Designing a minibinder against a STAS/SEC14 domain-containing protein

The target is a STAS/SEC14 domain-containing protein from a Cytophagales bacterium.

Target sequence: MVEEGFCIMQIIRDDEYAAVVYCPDTKCVQVRWNNGEGPGQREVFDQILQLIQERPTFTYIADIREQGVVSDVSRGWMETELLPVAIMSGLKKVAVVVEEEIFKQFFRQPAHPPLTQSPQYLEFRYMYSLEEAQTWATEVYNYYDGRVSHVA

Starting binder sequence: NKFNFDFDEEEKEYMIDFLIELGPKSGAYAVKLAKENGQYELALRLIEAAIDKYPEDGIEMLEKFLQ

Modelled complex:
């Protein structure tokens, strides 16, 4: 994670449930969810909500490839709590990194309108690699001009 | 100050519509966040939109807000 193509990261948490890091240079919160079981998953989620509120954050990356299938409970936390916190905090990008074959097998069409009425203020994307998400996180978002800075 | 509340009116209208469309649980959470951060006008606008879309939940939000 820290080894390839991403900035200096502050380790917020690294335990059986998740690795949570914050990159101040790109204002990015990046989470890799591990396959640990138990109440610690809720604790990690609460910490992520707090982190997004307390530090300048433009991008949130959730890597769920180790978890596999996204549970209804986790989807509920995202819709009920993360999305309100994100939009009220001024976050611009949410990337969820999924395992491609598993995701296509269990994919459900998002019920919420952000992608269809995606405002220029918050974008939500599913992606198949951490590198894609990190590249997207570094792109300069220019709402009024629609320009995207691409670094090769 | 945990949130960025420097939104213009168009941004606020979008935010309200987005949060209420997510459903009453998301709307209630947004009302709570707005109130905790002193954004009482935003909280009341969220409640108004909630009452319009899901009246019973919206009224409950108003009752809790007034406590």
């Amino acid at each position: 994670m820290v080894e390839e193509g991403f900035c200096i990261m502050q380790i917020i948490r690294d335990d059986e449930y998740a690795a949570v890091v914050y990159c101040p240079d790109t204002k990015c919160v990046q989470v890799r969810w591990n396959n640990g079981e138990g109440p610690g998953q809720r604790e990690v989620f609460d910490q992520i909500l707090q982190l997004i509120q307390e530090r300048p954050t433009f991008t949130y990356i959730a890597d769920i490839r180790e978890q596999g299938v996204v549970s209804d409970v986790s989807r509920g936390w995202m819709e009920t709590e993360l999305l309100p916190v994100a939009i009220m905090s001024g976050l611009k990008k949410v990337a969820v990194v999924v395992e491609e074959e598993i995701f296509k097998q269990f994919f459900r069409q998002p019920a919420h309108p952000p992608l269809t009425q995606s405002p220029q203020y918050l974008e939500f994307r599913y992606m198949y690699s951490l590198e894609e998400a990190q590249t997207w996180a570094t792109e300069v978002y220019n709402y009024y001009d629609g320009r995207v800075s691409h670094v090769a | 100050n945990k949130f960025n509340f420097d939104f213009d009116e168009e941004e606020k209208e979008y935010m309200i519509d987005f949060l209420i469309e997510l459903g009453p649980k998301s709307g209630a959470y947004a009302v709570k966040l707005a109130k905790e951060n002193g954004q009482y006008e935003l909280a009341l606008r969220l409640i108004e939109a909630a009452i319009d879309k899901y009246p019973e939940d919206g009224i409950e939000m108003l009752e809790k807000f007034l406590q």

All structures and effects on binding described here are computed by a prediction model, and none is measured in a laboratory.

What does D17E do to the starting design, our first baseline? Binder D17, in helix 1, has no lasting contact with the target.

Result: Predicted binding is essentially unchanged, and the baseline stands. E17 also stays clear of the target, so a longer side chain with the same charge probably matters little.

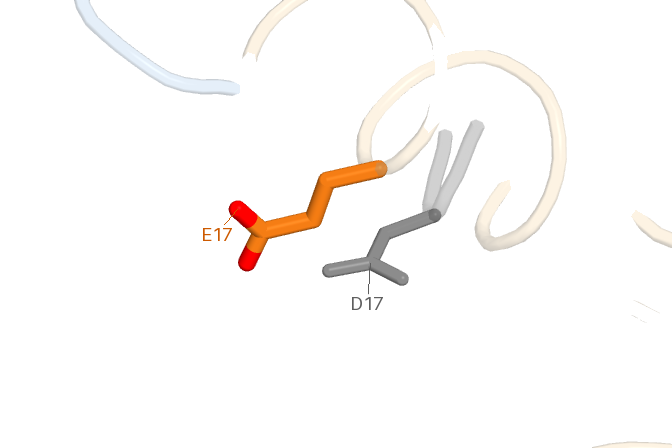
Binder mutation D17E, with no target residue near enough to draw; close-ups show old side chains in gray, new ones in orange and target residues in blue. The close-ups each come from a single predicted structure, whose polar contacts are dashed; the discussion ignores those that don't recur across predictions.

How do F3Y, Y14N and L19P fare together? F3, in the binder's opening loop, lies against target Q53, M88 and S89. In helix 1, Y14 touches target P119 and Y121, and L19 touches P84, I87 and M88.

Result: A large predicted loss, with no reliable placement of the binder. Proline lacks the backbone NH that a helix needs, making L19P a plausible cause, though the other mutations may contribute.

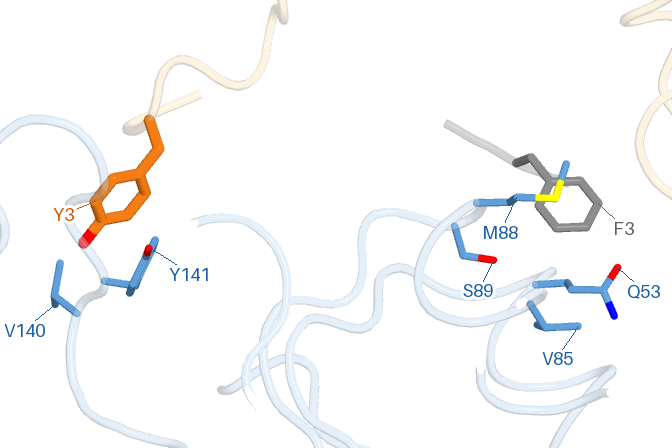
F3Y, overlaid on the earlier pose, near target Q53, V85, M88 and S89.

What about F18L alone? Binder F18, in helix 1, rests on target I87.

Result: Predicted affinity increases, and F18L enters the baseline. L18 still meets I87, while binder F3 gains contact with target V85 and binder Y29 hydrogen-bonds to target E81. A smaller, flexible hydrophobic side chain may let the binder settle more closely.

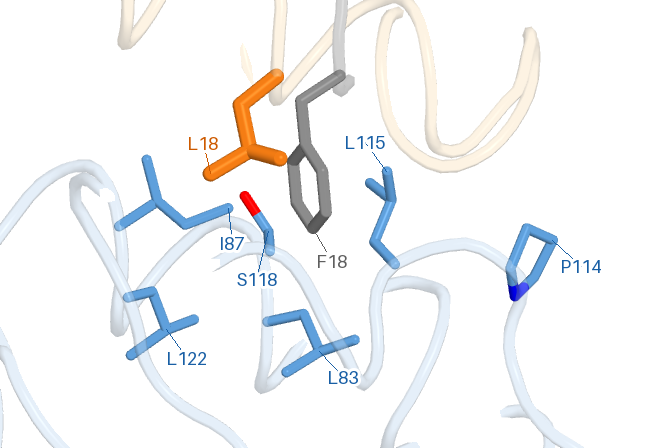
F18L near target L83, I87, L115 and L122.

What follows from L18A, L22N and A34R? In the binder's helix 1, L18 touches target I87, and L22 touches L83, P84 and L115. A34, in helix 2, only grazes target M88.

Result: The variant is a much poorer predicted binder, and it sits differently. A18 still reaches I87, N22 hydrogen-bonds to the backbone of target E79, and R34 bonds to that of Q53 while touching M88. Binder F5 and L33 lose M88. The new polar contacts probably cannot repay the lost hydrophobic packing.

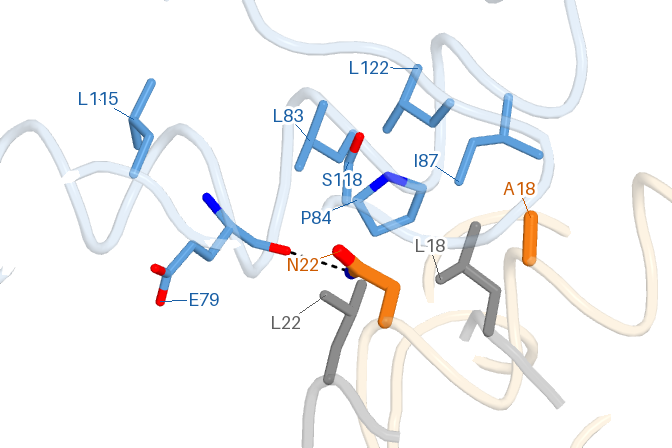
L22N and L18A near target E79, L83, P84, I87 and L115.

What happens when E11R reverses a charge in helix 1? Binder E11 only brushes target Y121.

Result: The mutation is predicted to impair binding. R11 leans on Y121 but lies close to target K92, and binder Y29 loses its hydrogen bond to E81. Repulsion between the positive charges is the likely reason.

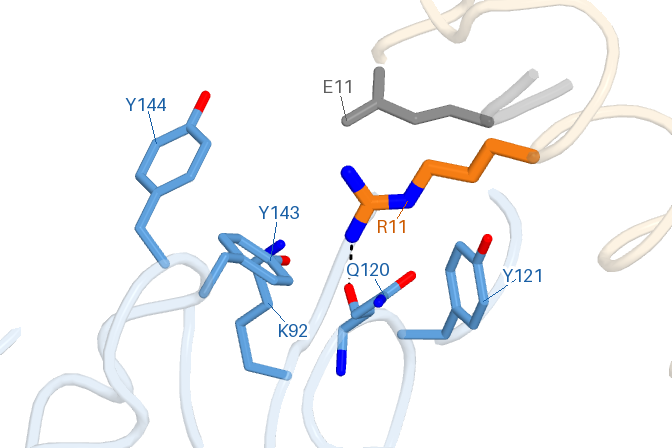
E11R near target K92, Y121 and Y143.

How does the binder respond to F3N, D8Y and K25L? F3 lies against target Q53, V85, M88 and S89. D8, in the same loop, has no stable contact, and K25, in helix 2, just reaches target T80.

Result: Predicted affinity decreases sharply, and the binder moves. Y8 finds target V148 and L25 rests on T80, but N3 retains only a faint contact with Q53. Losing the aromatic ring probably matters most, although no variant tests F3N alone.

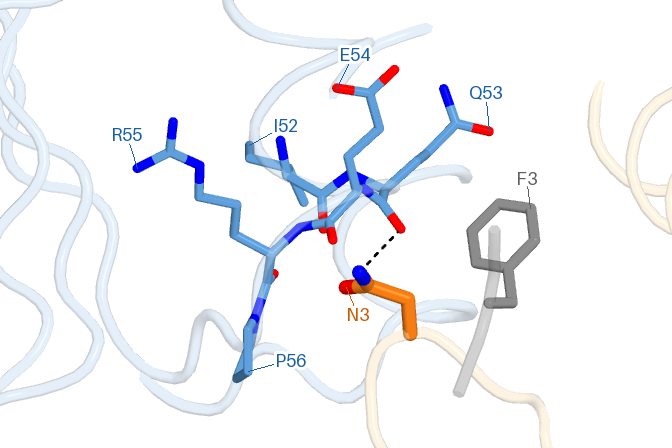
F3N, with the old binder overlaid on the new pose, near target Q53, E54 and R55.

What would you expect from D8V, L18I and Y29W? Binder D8 is off the interface, and L18 touches target I87. Y29, in helix 2, lies against target E81 and P84 and hydrogen-bonds to E81.

Result: The calculation strongly disfavors this variant and cannot place it with confidence. Isoleucine branches close to the backbone and tryptophan is bulky, so either might fit poorly, but there are no dependable contacts to settle the matter.

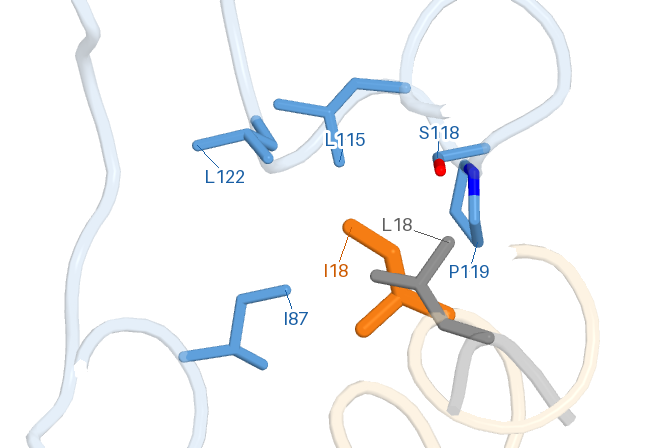
L18I near target I87, L115 and L122.

Where do D17E, S26A and L42F lead? Binder D17 makes no contact, S26 in helix 2 hydrogen-bonds to the backbone of target E79, and L42 in helix 3 skims target M88.

Result: A predicted gain, and all three mutations join the baseline. E17 remains free, A26 lightly touches target E79, T80 and P84, and F42 packs against M88. Binder K25 settles on T80. The hydrogen bonds from positions 26 and 29 disappear, so added hydrophobic packing may outweigh them. D17E was neutral alone, which points toward the other two mutations without separating them.

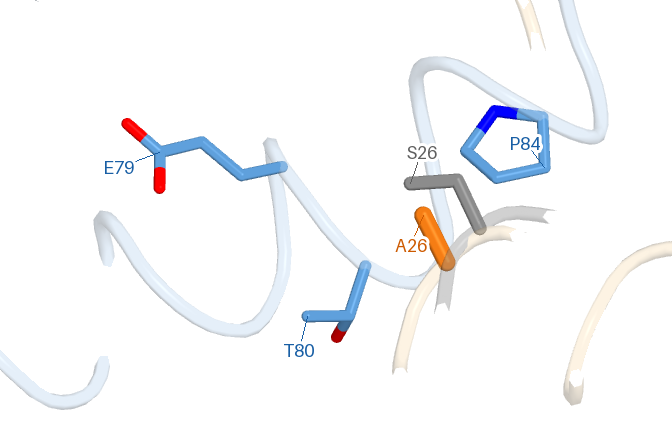
S26A near target E79, T80 and P84.

What is the effect of F5L, F7Q, E10R and M15I? In the binder's loop, F5 touches target M88 and F7 touches G90. In helix 1, E10 grazes target Y121, and M15 lies across I87 and M88.

Result: This combination is disfavored by the calculation. L5 keeps M88, and binder N4 gains a backbone hydrogen bond to it. However, Q7, R10 and I15 make only glancing contacts with target G90, D145 and I87, respectively. Thinner coverage around I87 and M88 may explain the decline.

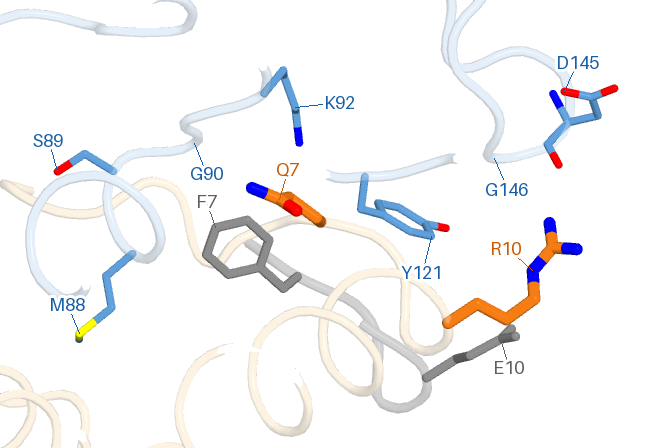
F7Q and E10R near target M88, G90, Y121 and D145.

How do E11V, L18V, A26M and F42D compare with the baseline? Binder E11 rests on target Y121, L18 on I87 and F42 on M88, while A26 sits lightly against E79, T80 and P84.

Result: The set is predicted to impair binding severely, and no trustworthy pose emerges. Aspartate would put a charge beside hydrophobic M88, and methionine may crowd position 26, but both explanations are conjecture.

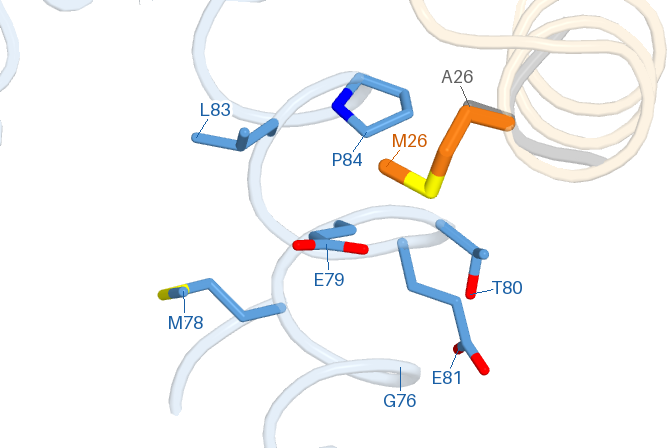
A26M, overlaid on the earlier pose, near target E79, T80 and P84.

What comes of D8S, Y14D, E21Y and K25R? Binder D8 and E21, the latter in helix 1, have no persistent contacts. Y14 touches target S118 and Y121 and hydrogen-bonds to S118, while K25 touches T80.

Result: Predicted affinity holds about level, so the baseline stays. S8 remains free, D14 hydrogen-bonds to target Y143, Y21 grazes P114, and R25 keeps T80. Binder E11 gains target Y144 as binder L22 loses P84. These exchanges may cancel, and a ring at position 14 seems dispensable.

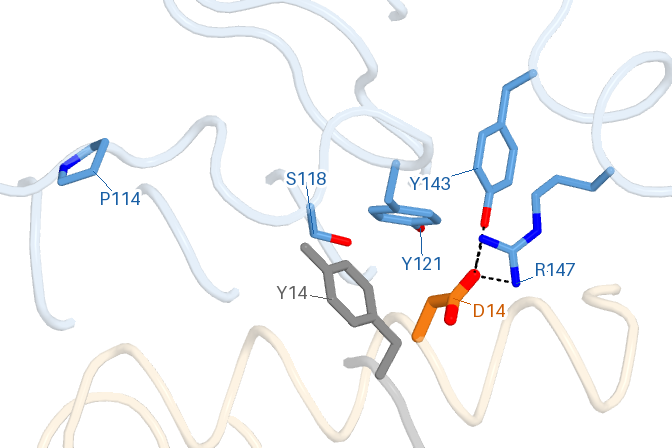
Y14D near target S118, Y121 and Y143.

What does K2A do in the opening loop? Binder K2 makes only slight contact with target Q53.

Result: The calculation shows no clear preference, and K2 stays. A2 forms a backbone hydrogen bond with Q53 and touches target R55, while binder M15 loses M88. The lysine side chain appears to contribute little in this baseline.

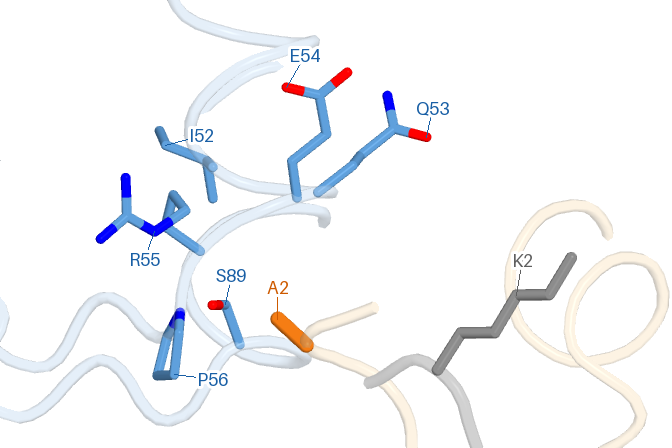
K2A, with the old binder overlaid on the new pose, near target Q53 and R55.

And F7I, in the same loop? Binder F7 lies on target G90.

Result: Predicted binding hardly moves, leaving the baseline as it is. I7 has no lasting contact, and binder F42 loses M88 while A26 gains P84. The ring's contact with G90 is probably worth little here.

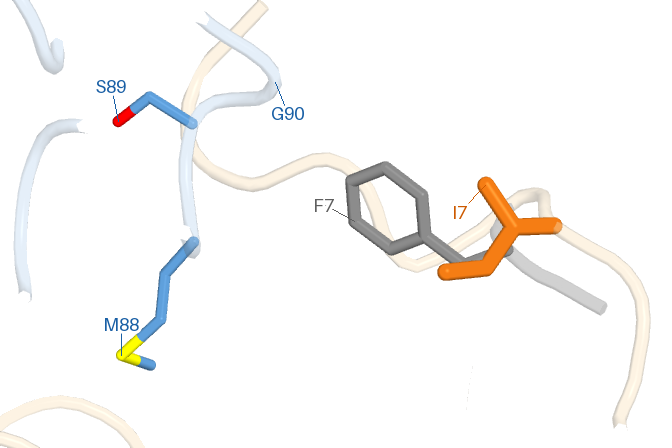
F7I near target M88, S89 and G90.

What happens with K12Y, Y14V, G58A and K64A? Binder Y14 touches target S118 and Y121, hydrogen-bonding to S118. K12 in helix 1, and G58 and K64 in helix 4, are off the interface.

Result: The variant is a better predicted binder and becomes the baseline. V14 sits against target Y121 and Y143, while the other new residues make no stable contact. In the binder's loop, K2 packs against target Q53, F3 forms a backbone hydrogen bond with it, and F5 reaches R55. Valine may suit the tyrosine rings, and alanine may stabilize helix 4 better than glycine, but no mutation can be credited separately.

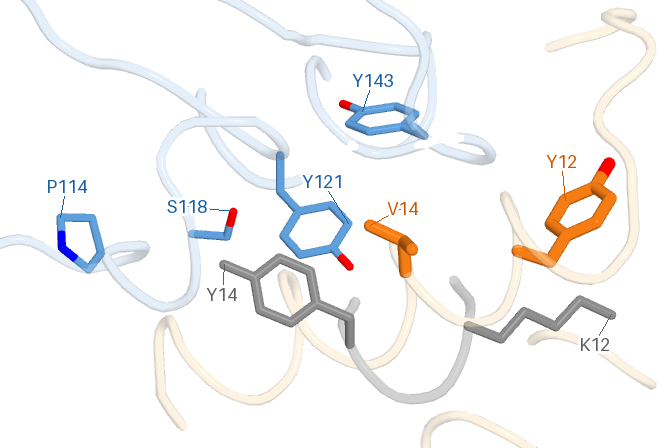
Y14V and K12Y near target S118, Y121 and Y143.

How does K2G fare? Binder K2 now both touches and hydrogen-bonds to target Q53.

Result: A predicted loss. G2 makes backbone hydrogen bonds with target Q53, E54 and S89, but binder F5 leaves R55, P56 and S89 for M88. Glycine's flexibility may let the loop rearrange at the expense of packing, which would fit with alanine being tolerated earlier.

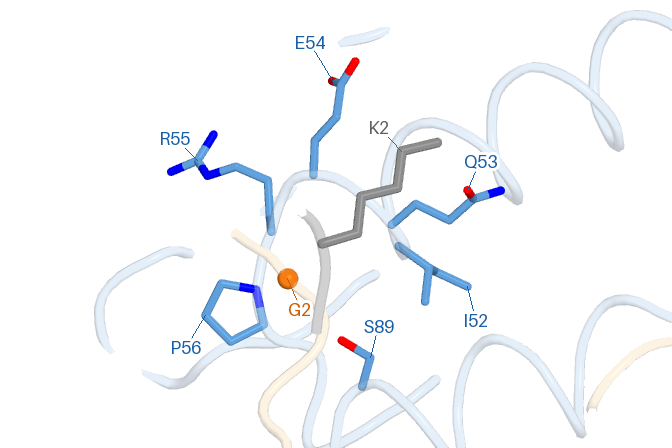
K2G, with the old binder overlaid on the new pose, near target Q53, E54, R55 and S89.

What do F7H, E10W, E17Y and L19I bring? Binder F7 touches target S89 and G90, E10 touches Y144, and L19 touches P84 and I87. E17 has no contact.

Result: Predicted affinity decreases greatly. H7 merely brushes target M88, W10 keeps Y144, Y17 stays free, and I19 trades P84 for M88. Binder K2 and F5 lose their packing on Q53 and R55, and F3 loses its backbone bond. A loosened loop may be responsible, though the contacts do not show which mutation causes it.

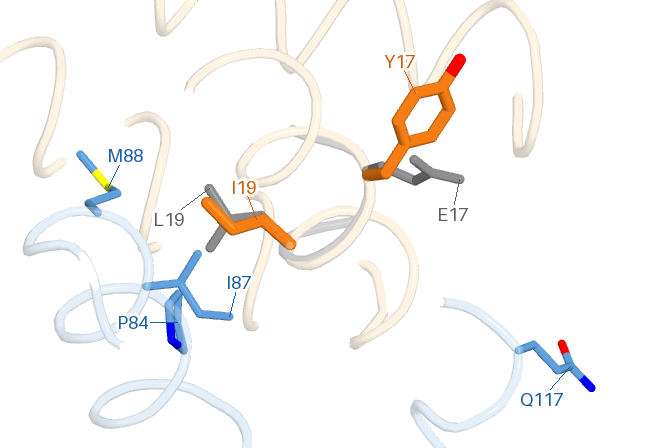
L19I and E17Y near target P84, I87, M88 and Q117.

The best design overall carries K12Y, Y14V, D17E, F18L, S26A, L42F, G58A and K64A. It is a far better predicted binder than the start, with a confidently modelled interface.

Final binder sequence: NKFNFDFDEEEYEVMIELLIELGPKAGAYAVKLAKENGQYEFALRLIEAAIDKYPEDAIEMLEAFLQ

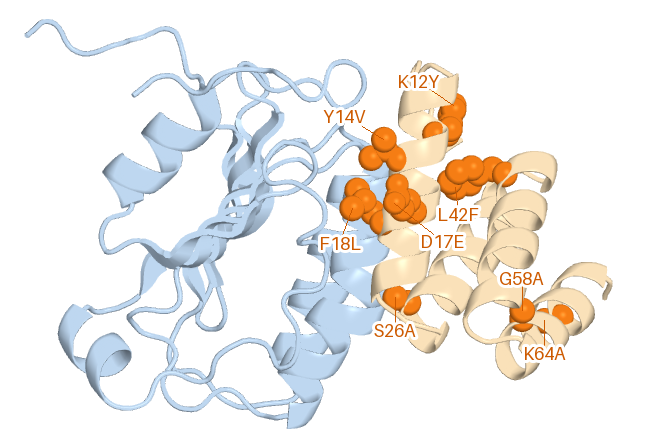
The final complex, with the target in pale blue, the binder in pale orange and side chains that differ from the start as orange spheres.

The predictions favor hydrophobic coverage of the target's helical patch at L83, P84, V85, I87 and M88. Binder M15, L18, L19 and L22 supply it from helix 1, joined by a small A26 and the larger Y29, L33 and F42. Position 18 offers the clearest single comparison, with leucine preferred to phenylalanine.

At the edges, the favored design lays aromatic F3 and F5 along the target's surface around Q53, R55 and S89, and sets a compact V14 against target Y121 and Y143. Binder positions 7 and 17 tolerate the single substitutions tried.

The calculation disfavors a positive charge at binder position 11, near target K92, and glycine at position 2. Combined variants also suggest avoiding proline in helix 1 and polar replacements for F3, L22 or F42. Extra hydrogen bonds are not predicted to make up for lost hydrophobic packing.